# Editing a nanobody against the transcriptional regulator BetI

The target, the HTH-type transcriptional regulator BetI from Mycobacteriales, is represented by this sequence: MGRGWRRGCAGAVILGTMRSKQKILDATLGLIAEGGFEDVTIAAVARAAGVTRQTVYSIFSTREDMISEAMVGLVVDVIGGIRENADRAETPSEFVVEMIVAARNVVRSEPVLNSLLRSGNANPLFDPDVVDRAEPVARQFLDGYIERNPQFDSTRFEGIERVLIRVALSVILFDDAQIRDDDGLRSYLRRWLIPLLF

The starting binder is a 120-residue nanobody: EVQLLESGGGEVQPGGSLRLSCAASGFNLSISIMSWYRQAPGKQREWVSVIIDDSLTYYAESVKGRFTISRDNAKNTLYLQMSSLRAEDTAVYYCARSDGVNRLGGFDSWGQGTLVTVKP

This is the structural model for those sequences.
């Protein structure tokens, strides 16, 4: 069996089913955004993805596995999107600004996250452990930037994770006219946050 | 150049344990999103686990409570500790790194795989 894998035919089948898999995962996220996790059924996902229920079962063993993989995929995409946007920054202080701007934009533009923010009981930003859960993610962004930009002093980022998270949560949750667009938020952060940290 | 090399596979009795390793080179594993996938004969590759950080890990429901993803940043190595193994865990196991832009599983680099066989 180890030598038995046939690259040609198996490769083509894998590629075809990966396109169906992505359609199924996208449909799963769409249903979560519209009606929450309880509205996600195999039948509804199959209809939304334009595939049969049998196709969904051939890819995912259970509904729970399908939802879990869709949500993990979303988390990876969110983190990647924030990193990609913030990595254009030329300095450590601009990286911090762009990281917060990107985080807010992801929350604003991602339908699942928007749906969760409108949910009273399920709003993840009101979880009392949210800062503790976000801290390792923030550290990964900061450490990643320094690794890709070794000319900068890594001590610039020591100990700032929790203040960054608190400011990001604030601007995500509480909009106002001064910070509503990205340039307004950038100006606000450069004026009030960056001098405290740098 | 990014390279991933899986090892630690083998035959095991039901209920047994194995630890898989994935040696990474060409990038810093400690700041990367890393995952395990598996592919049983005749089936599609399926997600098993992901580590975003040492305290931020997720598992497929079929392995939750039985498998643990971890890493040793000093060795630049990813691990999958598998316990309470079952016949349905028989598969080639792959490690992968995410580039953050690839929606076809969310990961851009793959190893060659290591075979795990759980005897029926």
């Amino acid at each position: 069996m180890g030598r038995g894998w046939r690259r040609g035919c198996a490769g083509a089948v894998i590629l075809g089913t990966m396109r169906s898999k992505q359609k199924i995962l996208d449909a799963t996220l769409g249903l979560i955004a519209e009606g929450g996790f309880e509205d996600v059924t195999i039948a509804a996902v199959a209809r939304a993805a334009g595939v049969t229920r049998q196709t969904v079962y051939s890819i995912f063993s259970t509904r729970e596995d399908m939802i879990s993989e869709a949500m993990v995929g979303l988390v990876v995409d969110v983190i990647g999107g924030i990193r990609e946007n913030a990595d254009r920054a030329e300095t450590p202080s601009e990286f911090v600004v762009e990281m917060i701007v990107a985080a807010r934009n992801v929350v604003r533009s991602e339908p699942v996250l928007n749906s969760l923010l409108r949910s009273g009981n399920a709003n993840p930003l009101f979880d009392p452990d949210v800062v503790d859960r976000a801290e390792p993610v923030a550290r990964q962004f900061l450490d990643g930037y320094i690794e890709r930009n070794p000319q900068f002093d890594s001590t610039r980022f020591e100990g700032i994770e929790r203040v960054l998270i608190r400011v990001a949560l604030s601007v995500i949750l509480f909009d106002d006219a001064q910070i509503r667009d990205d340039d307004g938020l950038r100006s606000y952060l450069r004026r009030w946050l960056i001098p405290l940290l740098f | 150049e990014v390279q991933l090399l899986e090892s630690g596979g083998g035959e095991v009795q039901p209920g047994g344990s194995l630890r898989l390793s994935c040696a990474a080179s060409g990038f810093n594993l400690s700041i990367s999103i890393m995952s395990w996938y598996r592919q049983a004969p005749g089936k599609q590759r399926e997600w098993v686990s992901v580590i975003i950080d040492d305290s931020l890990t997720y598992y497929a429901e079929s392995v939750k409570g039985r498998f643990t993803i971890s890493r040793d940043n000093a060795k630049n190595t990813l691990y999958l500790q598998m316990s309470s193994l079952r016949a349905e865990d028989t598969a080639v196991y792959y490690c992968a790194r995410s580039d953050g832009v690839n929606r076809l599983g969310g990961f851009d680099s793959w190893g060659q795989g290591t075979l795990v066989t759980v005897k029926p």

Residues are numbered sequentially along each chain, without an antibody numbering scheme. All structures and binding outcomes described here are computed predictions, and none has been measured.

The site is largely helical. In the starting model, a hydrophobic strip of target Val72, Val76 and Ile79 meets binder Ile33 in CDR1, Ile52 and Tyr58 in CDR2, and framework Trp47. A second target segment, from Pro136 to Glu147, meets CDR1 and CDR2, while CDR3 reaches the target's acidic Asp26 and Asp77. Each design makes one edit to the running best, initially the starting nanobody.

## p.Gly105Leu

Relative to the running best, p.Gly105Leu makes the predicted interaction weaker. Binder Gly105, in CDR3, only grazes target Gln22, and the leucine variant cannot be placed reliably on the target. The loop may need glycine's small size or flexibility, but there are no dependable new contacts to test that inference. Gly105 stays.

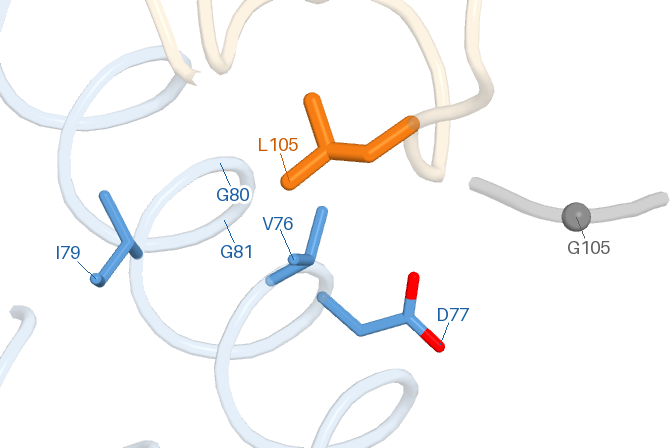
The p.Gly105Leu variant is laid onto the earlier pose, with the old residue in gray, the new in orange and target Val76, Asp77, Ile79, Gly80 and Gly81 in blue. Dashes in these pictures mark polar contacts in a single prediction; the text follows the consensus of the predictions, so the two can differ.

## p.Val101Arg

The edit p.Val101Arg does not appreciably change predicted binding. In CDR3, valine's slight contact with target Glu84 becomes a salt bridge from arginine. Pairing the charges may only just repay the cost of removing their water and ordering a long side chain. The edit is not carried forward.

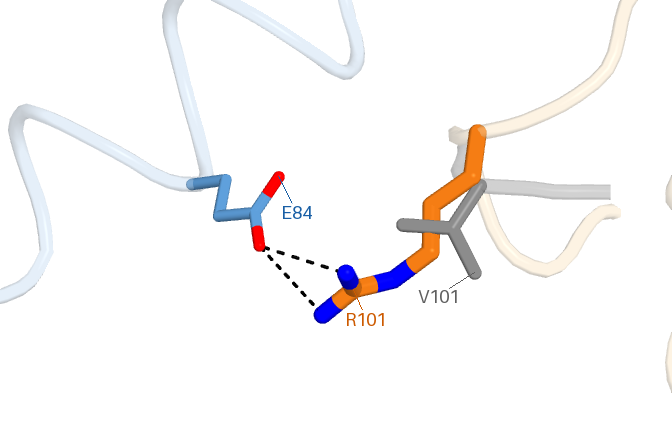
The p.Val101Arg edit is shown with target Glu84.

## p.Arg103Phe

With p.Arg103Phe, the modelled strength of the interaction is essentially undisturbed. The CDR3 arginine forms salt bridges with target Asp26 and Asp77. Phenylalanine instead rests against target Gly73 and Val76 and has a backbone hydrogen bond to Asp77, while binder Leu104 gains contact with target Leu25. New packing plausibly offsets the lost charge pairs, or those pairs contribute little. The running best is unchanged.

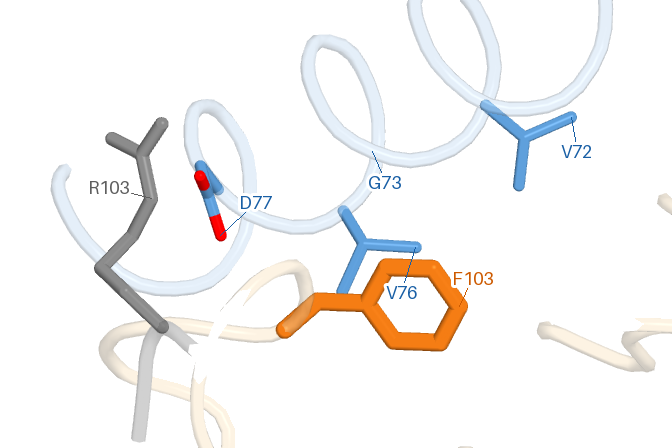
For p.Arg103Phe, the old binder is laid onto the new pose beside target Val72, Gly73, Val76 and Asp77.

## p.Ser98Gly

Swapped into the running best, p.Ser98Gly leaves predicted binding about the same. The CDR3 serine just brushes target Val76, and glycine makes no consistent contact. Binder Arg103 also loses its salt bridge to target Asp26, suggesting that neither this bridge nor the serine side chain matters much. The edit is set aside.

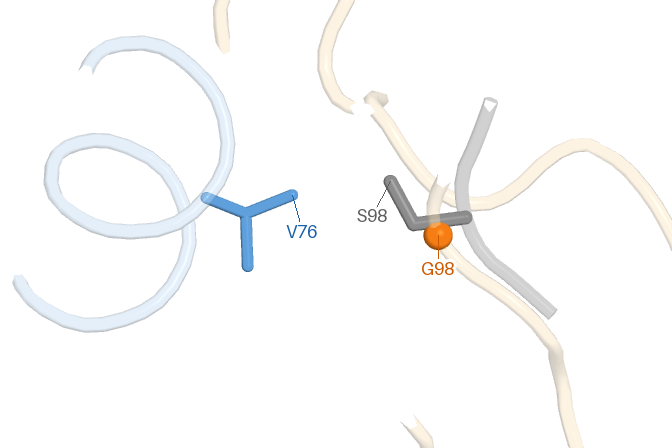
The p.Ser98Gly edit is shown with target Val76.

## p.Asp53Thr

Tighter binding is computed for p.Asp53Thr. In CDR2, aspartate lies against target Pro136 alone, whereas threonine reaches both Pro136 and Val137. Binder framework Arg71 also gains a hydrogen bond to target Gln140. A small, uncharged side chain bearing a methyl group probably suits this nonpolar patch better than a carboxylate does. This design becomes the running best.

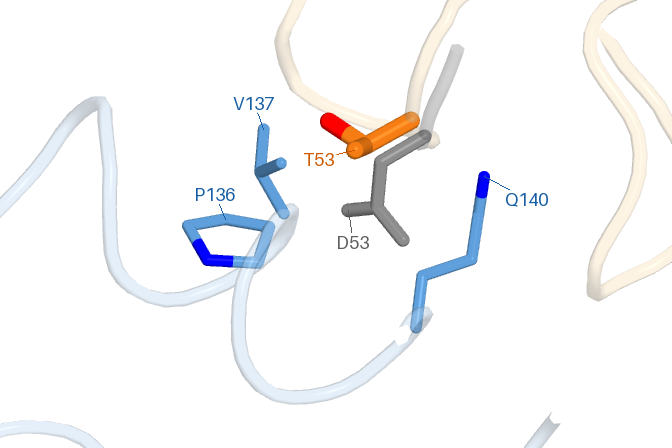
The p.Asp53Thr edit appears beside target Pro136, Val137 and Gln140.

## p.Tyr58Asn

Versus the running best, p.Tyr58Asn is predicted to bind worse. The CDR2 tyrosine covers target Val72, but the shorter, polar asparagine finds no stable partner, and the pose shifts. Binder Arg45 gains a backbone hydrogen bond to target Lys21 and binder Phe107 meets target Val76, while binder Arg103 loses its salt bridge to target Asp26. The gains apparently cannot replace the ring's packing, and Tyr58 stays.

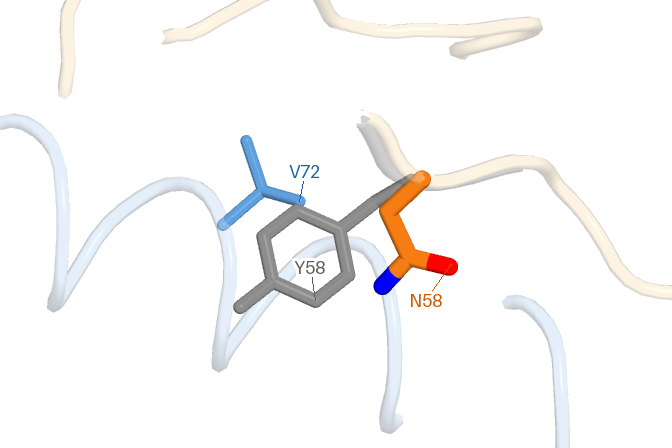
The p.Tyr58Asn edit is shown with target Val72.

## p.Ile33Phe

Relative to the running best, p.Ile33Phe makes the predicted interaction stronger. The CDR1 isoleucine contacts target Val76 and Ile79, while phenylalanine spans Ile79, Gly80 and Arg83. Glycine leaves an open patch on a helix, which may give the flat ring room to settle.

The pose also shifts. Target Arg83 gains a backbone hydrogen bond with binder Ile31 and contact with binder Asp99, and binder Tyr58 now reaches target Val75. The benefit may therefore come partly from reseating the nanobody. Phe33 joins Thr53 in the running best.

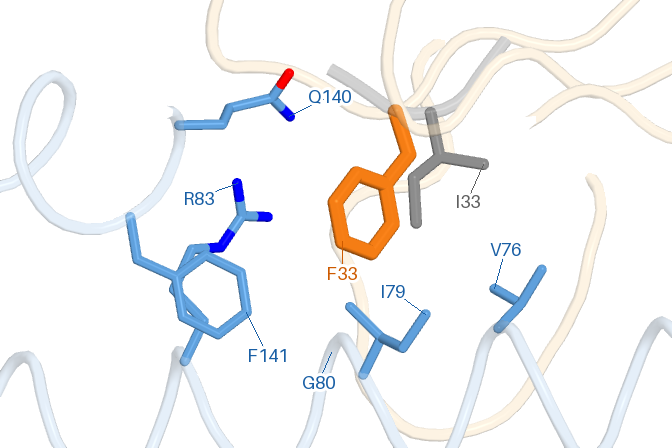
The p.Ile33Phe edit appears among target Val76, Ile79, Gly80, Arg83, Gln140 and Phe141.

## p.Ile31Tyr

The edit p.Ile31Tyr makes no clear difference to predicted binding. Like isoleucine, tyrosine at this CDR1 position lies against target Asp143, Gly144 and Glu147 and has a backbone hydrogen bond to Arg83, though it no longer contacts Gln140. Binder Asn28 loses its hydrogen bond and packing with target Glu147, and binder Thr53 leaves target Pro136. The larger ring may compensate for these losses, but brings no net gain. Ile31 stays.

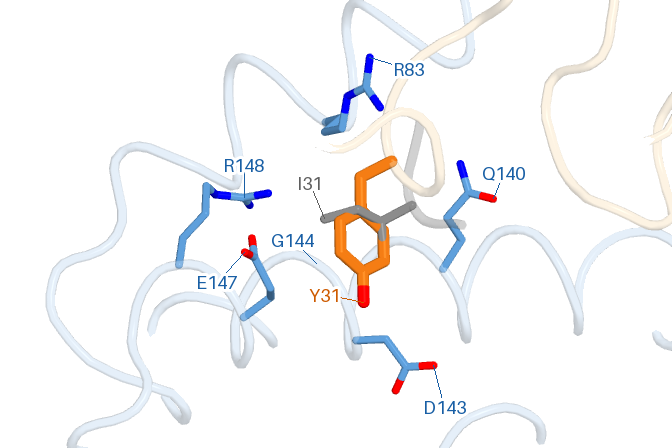
The p.Ile31Tyr edit is shown with target Arg83, Gln140, Asp143, Gly144, Glu147 and Arg148.

## p.Arg103Gly

Owing to p.Arg103Gly, the modelled interaction is reinforced. In the current pose, the CDR3 arginine has no salt bridges, only a backbone hydrogen bond to target Asp77, and glycine preserves that bond. Binder Asp99 loses its packing and salt bridge with target Arg83, so the contacts alone do not explain the gain. Removing a long, unengaged side chain may let the loop sit more comfortably. Gly103 is carried forward with Phe33 and Thr53.

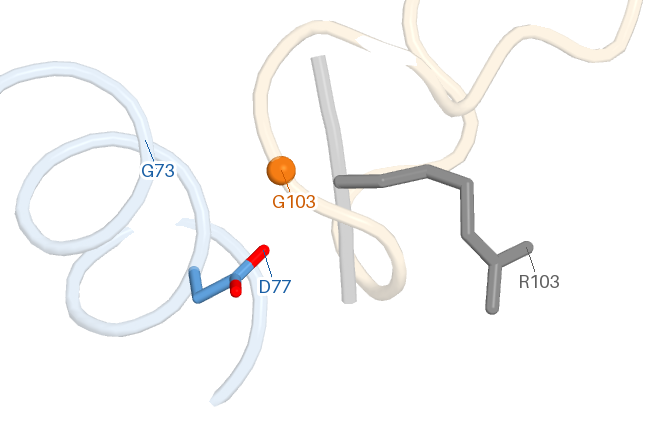
The p.Arg103Gly edit appears beside target Gly73 and Asp77.

## p.Asn102Arg

Introduced into the running best, p.Asn102Arg does not noticeably alter predicted binding. Both asparagine and arginine at this CDR3 position merely skim target Asp77. No salt bridge forms, which illustrates that placing a positive charge near an acidic residue does not ensure pairing. Asn102 is retained.

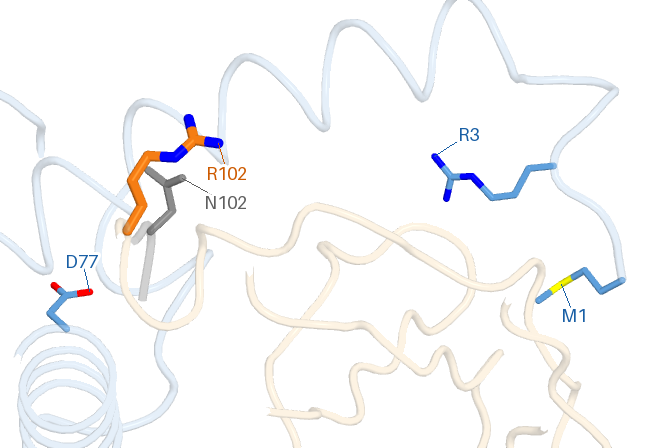
The p.Asn102Arg edit is shown with target Met1, Arg3 and Asp77.

## p.Tyr58Ala

Weaker binding is computed for p.Tyr58Ala. The CDR2 tyrosine now covers target Val72 and Val75, whereas alanine reaches only Val72. A methyl group is nonpolar but seems too small to cover this end of the hydrophobic strip. The edit is dropped.

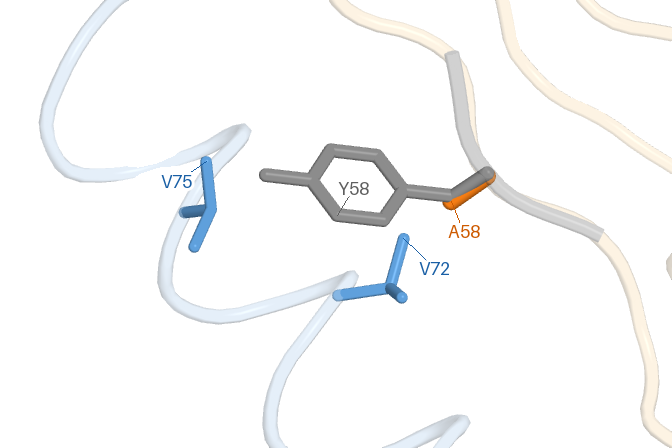
The p.Tyr58Ala edit appears beside target Val72 and Val75.

## p.Asn102Tyr

Compared with the running best, p.Asn102Tyr is expected to bind worse. Asparagine has only marginal contact with target Asp77, and tyrosine is similarly marginal against target Gln22 and Asp77. These contacts do not account for the decline, and because arginine is tolerated at this CDR3 position, size alone is an unlikely cause. Asn102 stays.

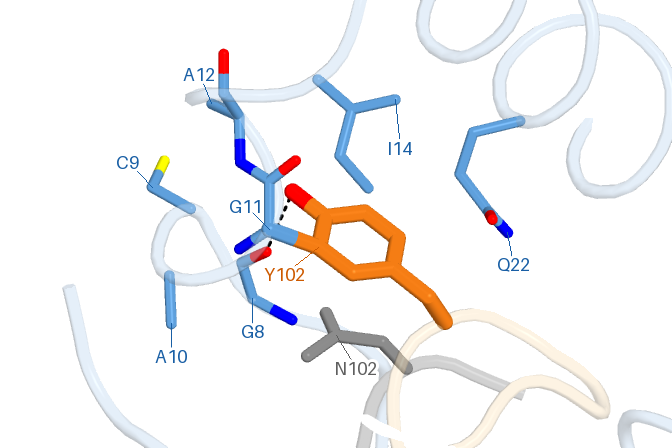
The p.Asn102Tyr edit is shown with target Gly8 through Ala12, Ile14 and Gln22.

## p.Gly103Lys

Relative to the running best, p.Gly103Lys weakens the predicted interaction. Lysine keeps glycine's backbone hydrogen bond to target Asp77 and adds contact with target Gln22. Glycine has now outperformed both lysine and arginine, while phenylalanine only matched arginine in an earlier design. A large side chain here may cost the CDR3 loop more than its contacts return. Gly103 remains.

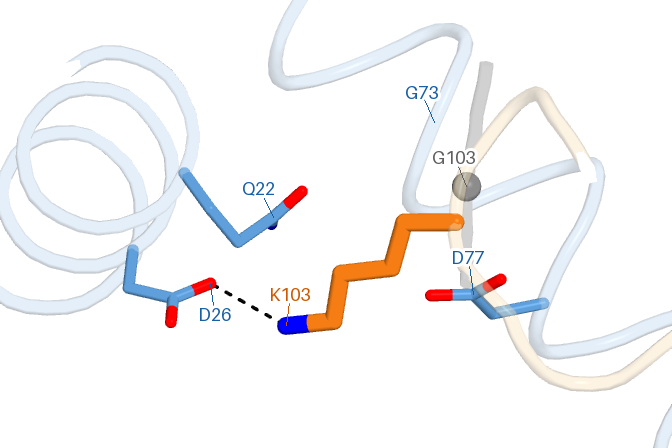
The p.Gly103Lys edit appears among target Gln22, Asp26, Gly73 and Asp77.

## p.Phe33Gln

The edit p.Phe33Gln hurts predicted binding. The CDR1 ring's contacts with target Ile79, Gly80 and Arg83 give way to a glutamine that touches target Val76 and hydrogen bonds to its backbone. Binder Tyr58 loses target Val75, and binder Glu61 comes close to the similarly charged target Asp65. The new hydrogen bond seems a poor exchange for broad aromatic packing. Phe33 is kept.

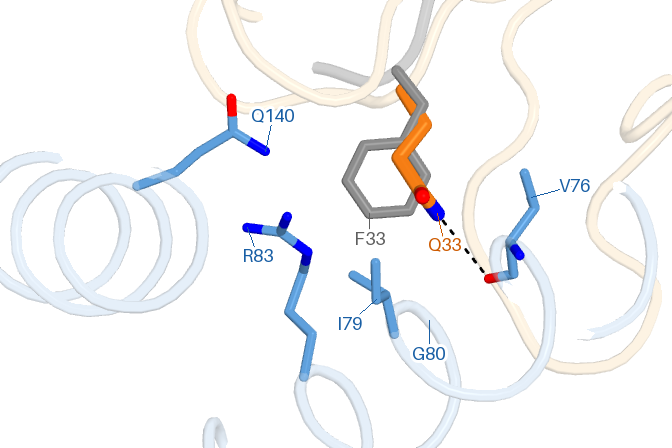
The p.Phe33Gln edit is shown with target Val76, Ile79, Gly80, Arg83 and Gln140.

## p.Thr53Tyr

With p.Thr53Tyr, the modelled interaction is severely undermined. Threonine fits against target Pro136 and Val137, but tyrosine lies on target Gln140 instead. That glutamine loses both its backbone hydrogen bond with binder Ile52 and its hydrogen bond with binder Arg71, and binder Ile31 parts from target Gly144.

Binder Phe33, Leu56 and Glu61 gain contacts with target Val76, Val137 and Glu64, respectively, without making up the loss. The ring is probably too large for this CDR2 position and disrupts the neighboring hydrogen bonds. Thr53 stays.

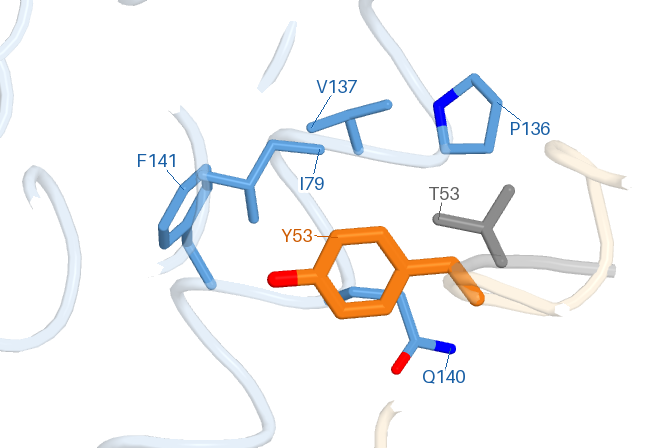
The p.Thr53Tyr edit appears among target Ile79, Pro136, Val137, Gln140 and Phe141.

## p.Leu104Phe

Swapped into the running best, p.Leu104Phe impairs predicted binding. The CDR3 leucine sits against target Glu69, Val72 and Gly73, whereas phenylalanine lies further along the helix, on Val72, Gly73 and Val76. Binder Gly103 loses its backbone hydrogen bond to target Asp77, suggesting that the ring displaces the adjacent backbone. Leu104 is retained.

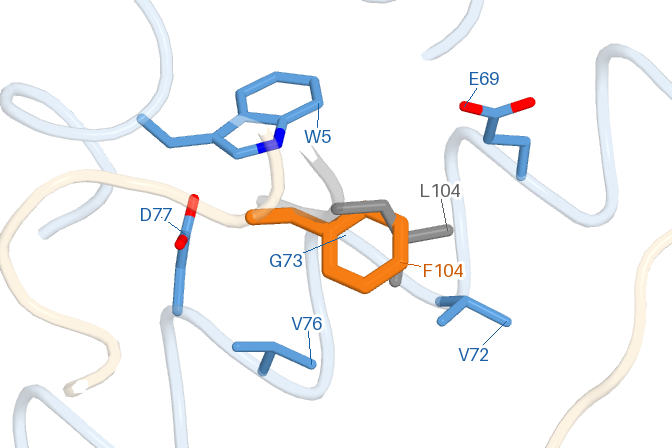
The p.Leu104Phe edit is shown with target Trp5, Glu69, Val72, Gly73, Val76 and Asp77.

## p.Tyr58Leu

For p.Tyr58Leu, the computed binding is weaker. Leucine touches target Val72 and Val75 just as tyrosine does, so the identity of the partners does not explain the result. With asparagine and alanine also falling short, this CDR2 position may need tyrosine's broad ring, although a role for its hydroxyl cannot be excluded. Tyr58 remains.

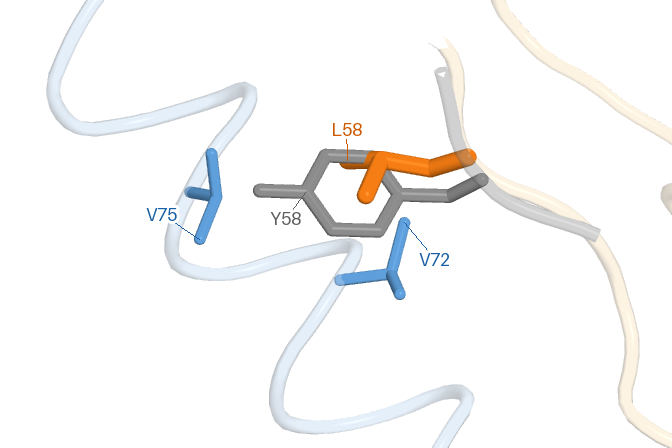
The p.Tyr58Leu edit appears beside target Val72 and Val75.

## p.Ser32Gln

Versus the running best, p.Ser32Gln is predicted to bind about equally well. Serine and glutamine both make only glancing contact with target Arg83 and Gln140, so this CDR1 side chain appears peripheral. Binder Glu61 approaches the like charge of target Asp65 without an evident net penalty. The edit is not adopted.

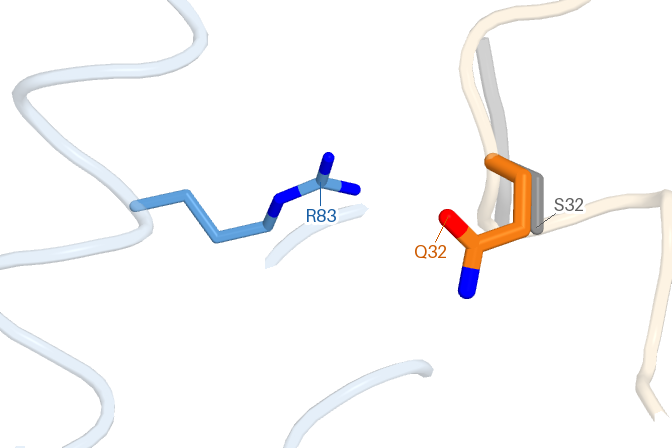
The p.Ser32Gln edit is shown with target Arg83.

## The combined design: p.Ile33Phe/p.Asp53Thr/p.Arg103Gly

The overall best design carries p.Ile33Phe/p.Asp53Thr/p.Arg103Gly. It is predicted to bind far better than the starting nanobody, and its interface is modelled with confidence.

Its sequence is: EVQLLESGGGEVQPGGSLRLSCAASGFNLSISFMSWYRQAPGKQREWVSVIITDSLTYYAESVKGRFTISRDNAKNTLYLQMSSLRAEDTAVYYCARSDGVNGLGGFDSWGQGTLVTVKP

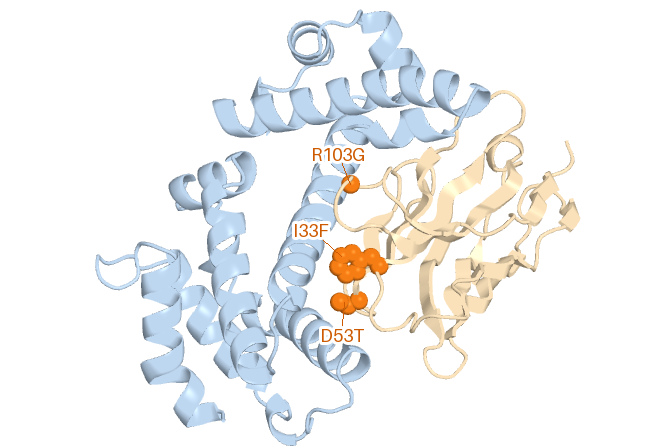
The final complex shows the target in pale blue and the binder in pale orange, with orange spheres marking p.Ile33Phe/p.Asp53Thr/p.Arg103Gly.

## What the predictions favor against BetI

The predictions favor well-fitted hydrophobic cover along the target helix from Glu69 to Arg83. Of the residues tried, the binder does best with phenylalanine at position 33 over target Ile79, Gly80 and Arg83, tyrosine at 58 over target Val72 and Val75, and leucine at 104 against target Glu69, Val72 and Gly73. Binder Trp47 and Ile52 add to this cover, though neither is tested by an edit.

On the second target segment, the preference is for a compact, uncharged threonine at binder position 53, which meets target Pro136 and Val137 while leaving target Gln140 free to hydrogen bond with binder Ile52 and Arg71. Binder position 31 accepts either isoleucine or tyrosine. In CDR3, glycine is favored at 105 and at 103, where a backbone hydrogen bond is enough to engage target Asp77.

Longer polar or charged side chains at binder positions 32, 101 and 102 bring no predicted gain, even when a salt bridge forms. The changes to avoid, on these predictions, are removing the aromatic ring at binder position 33 or 58, introducing one at 102 or 104, replacing the glycines at 103 or 105 with large residues and, above all, placing a bulky ring at 53.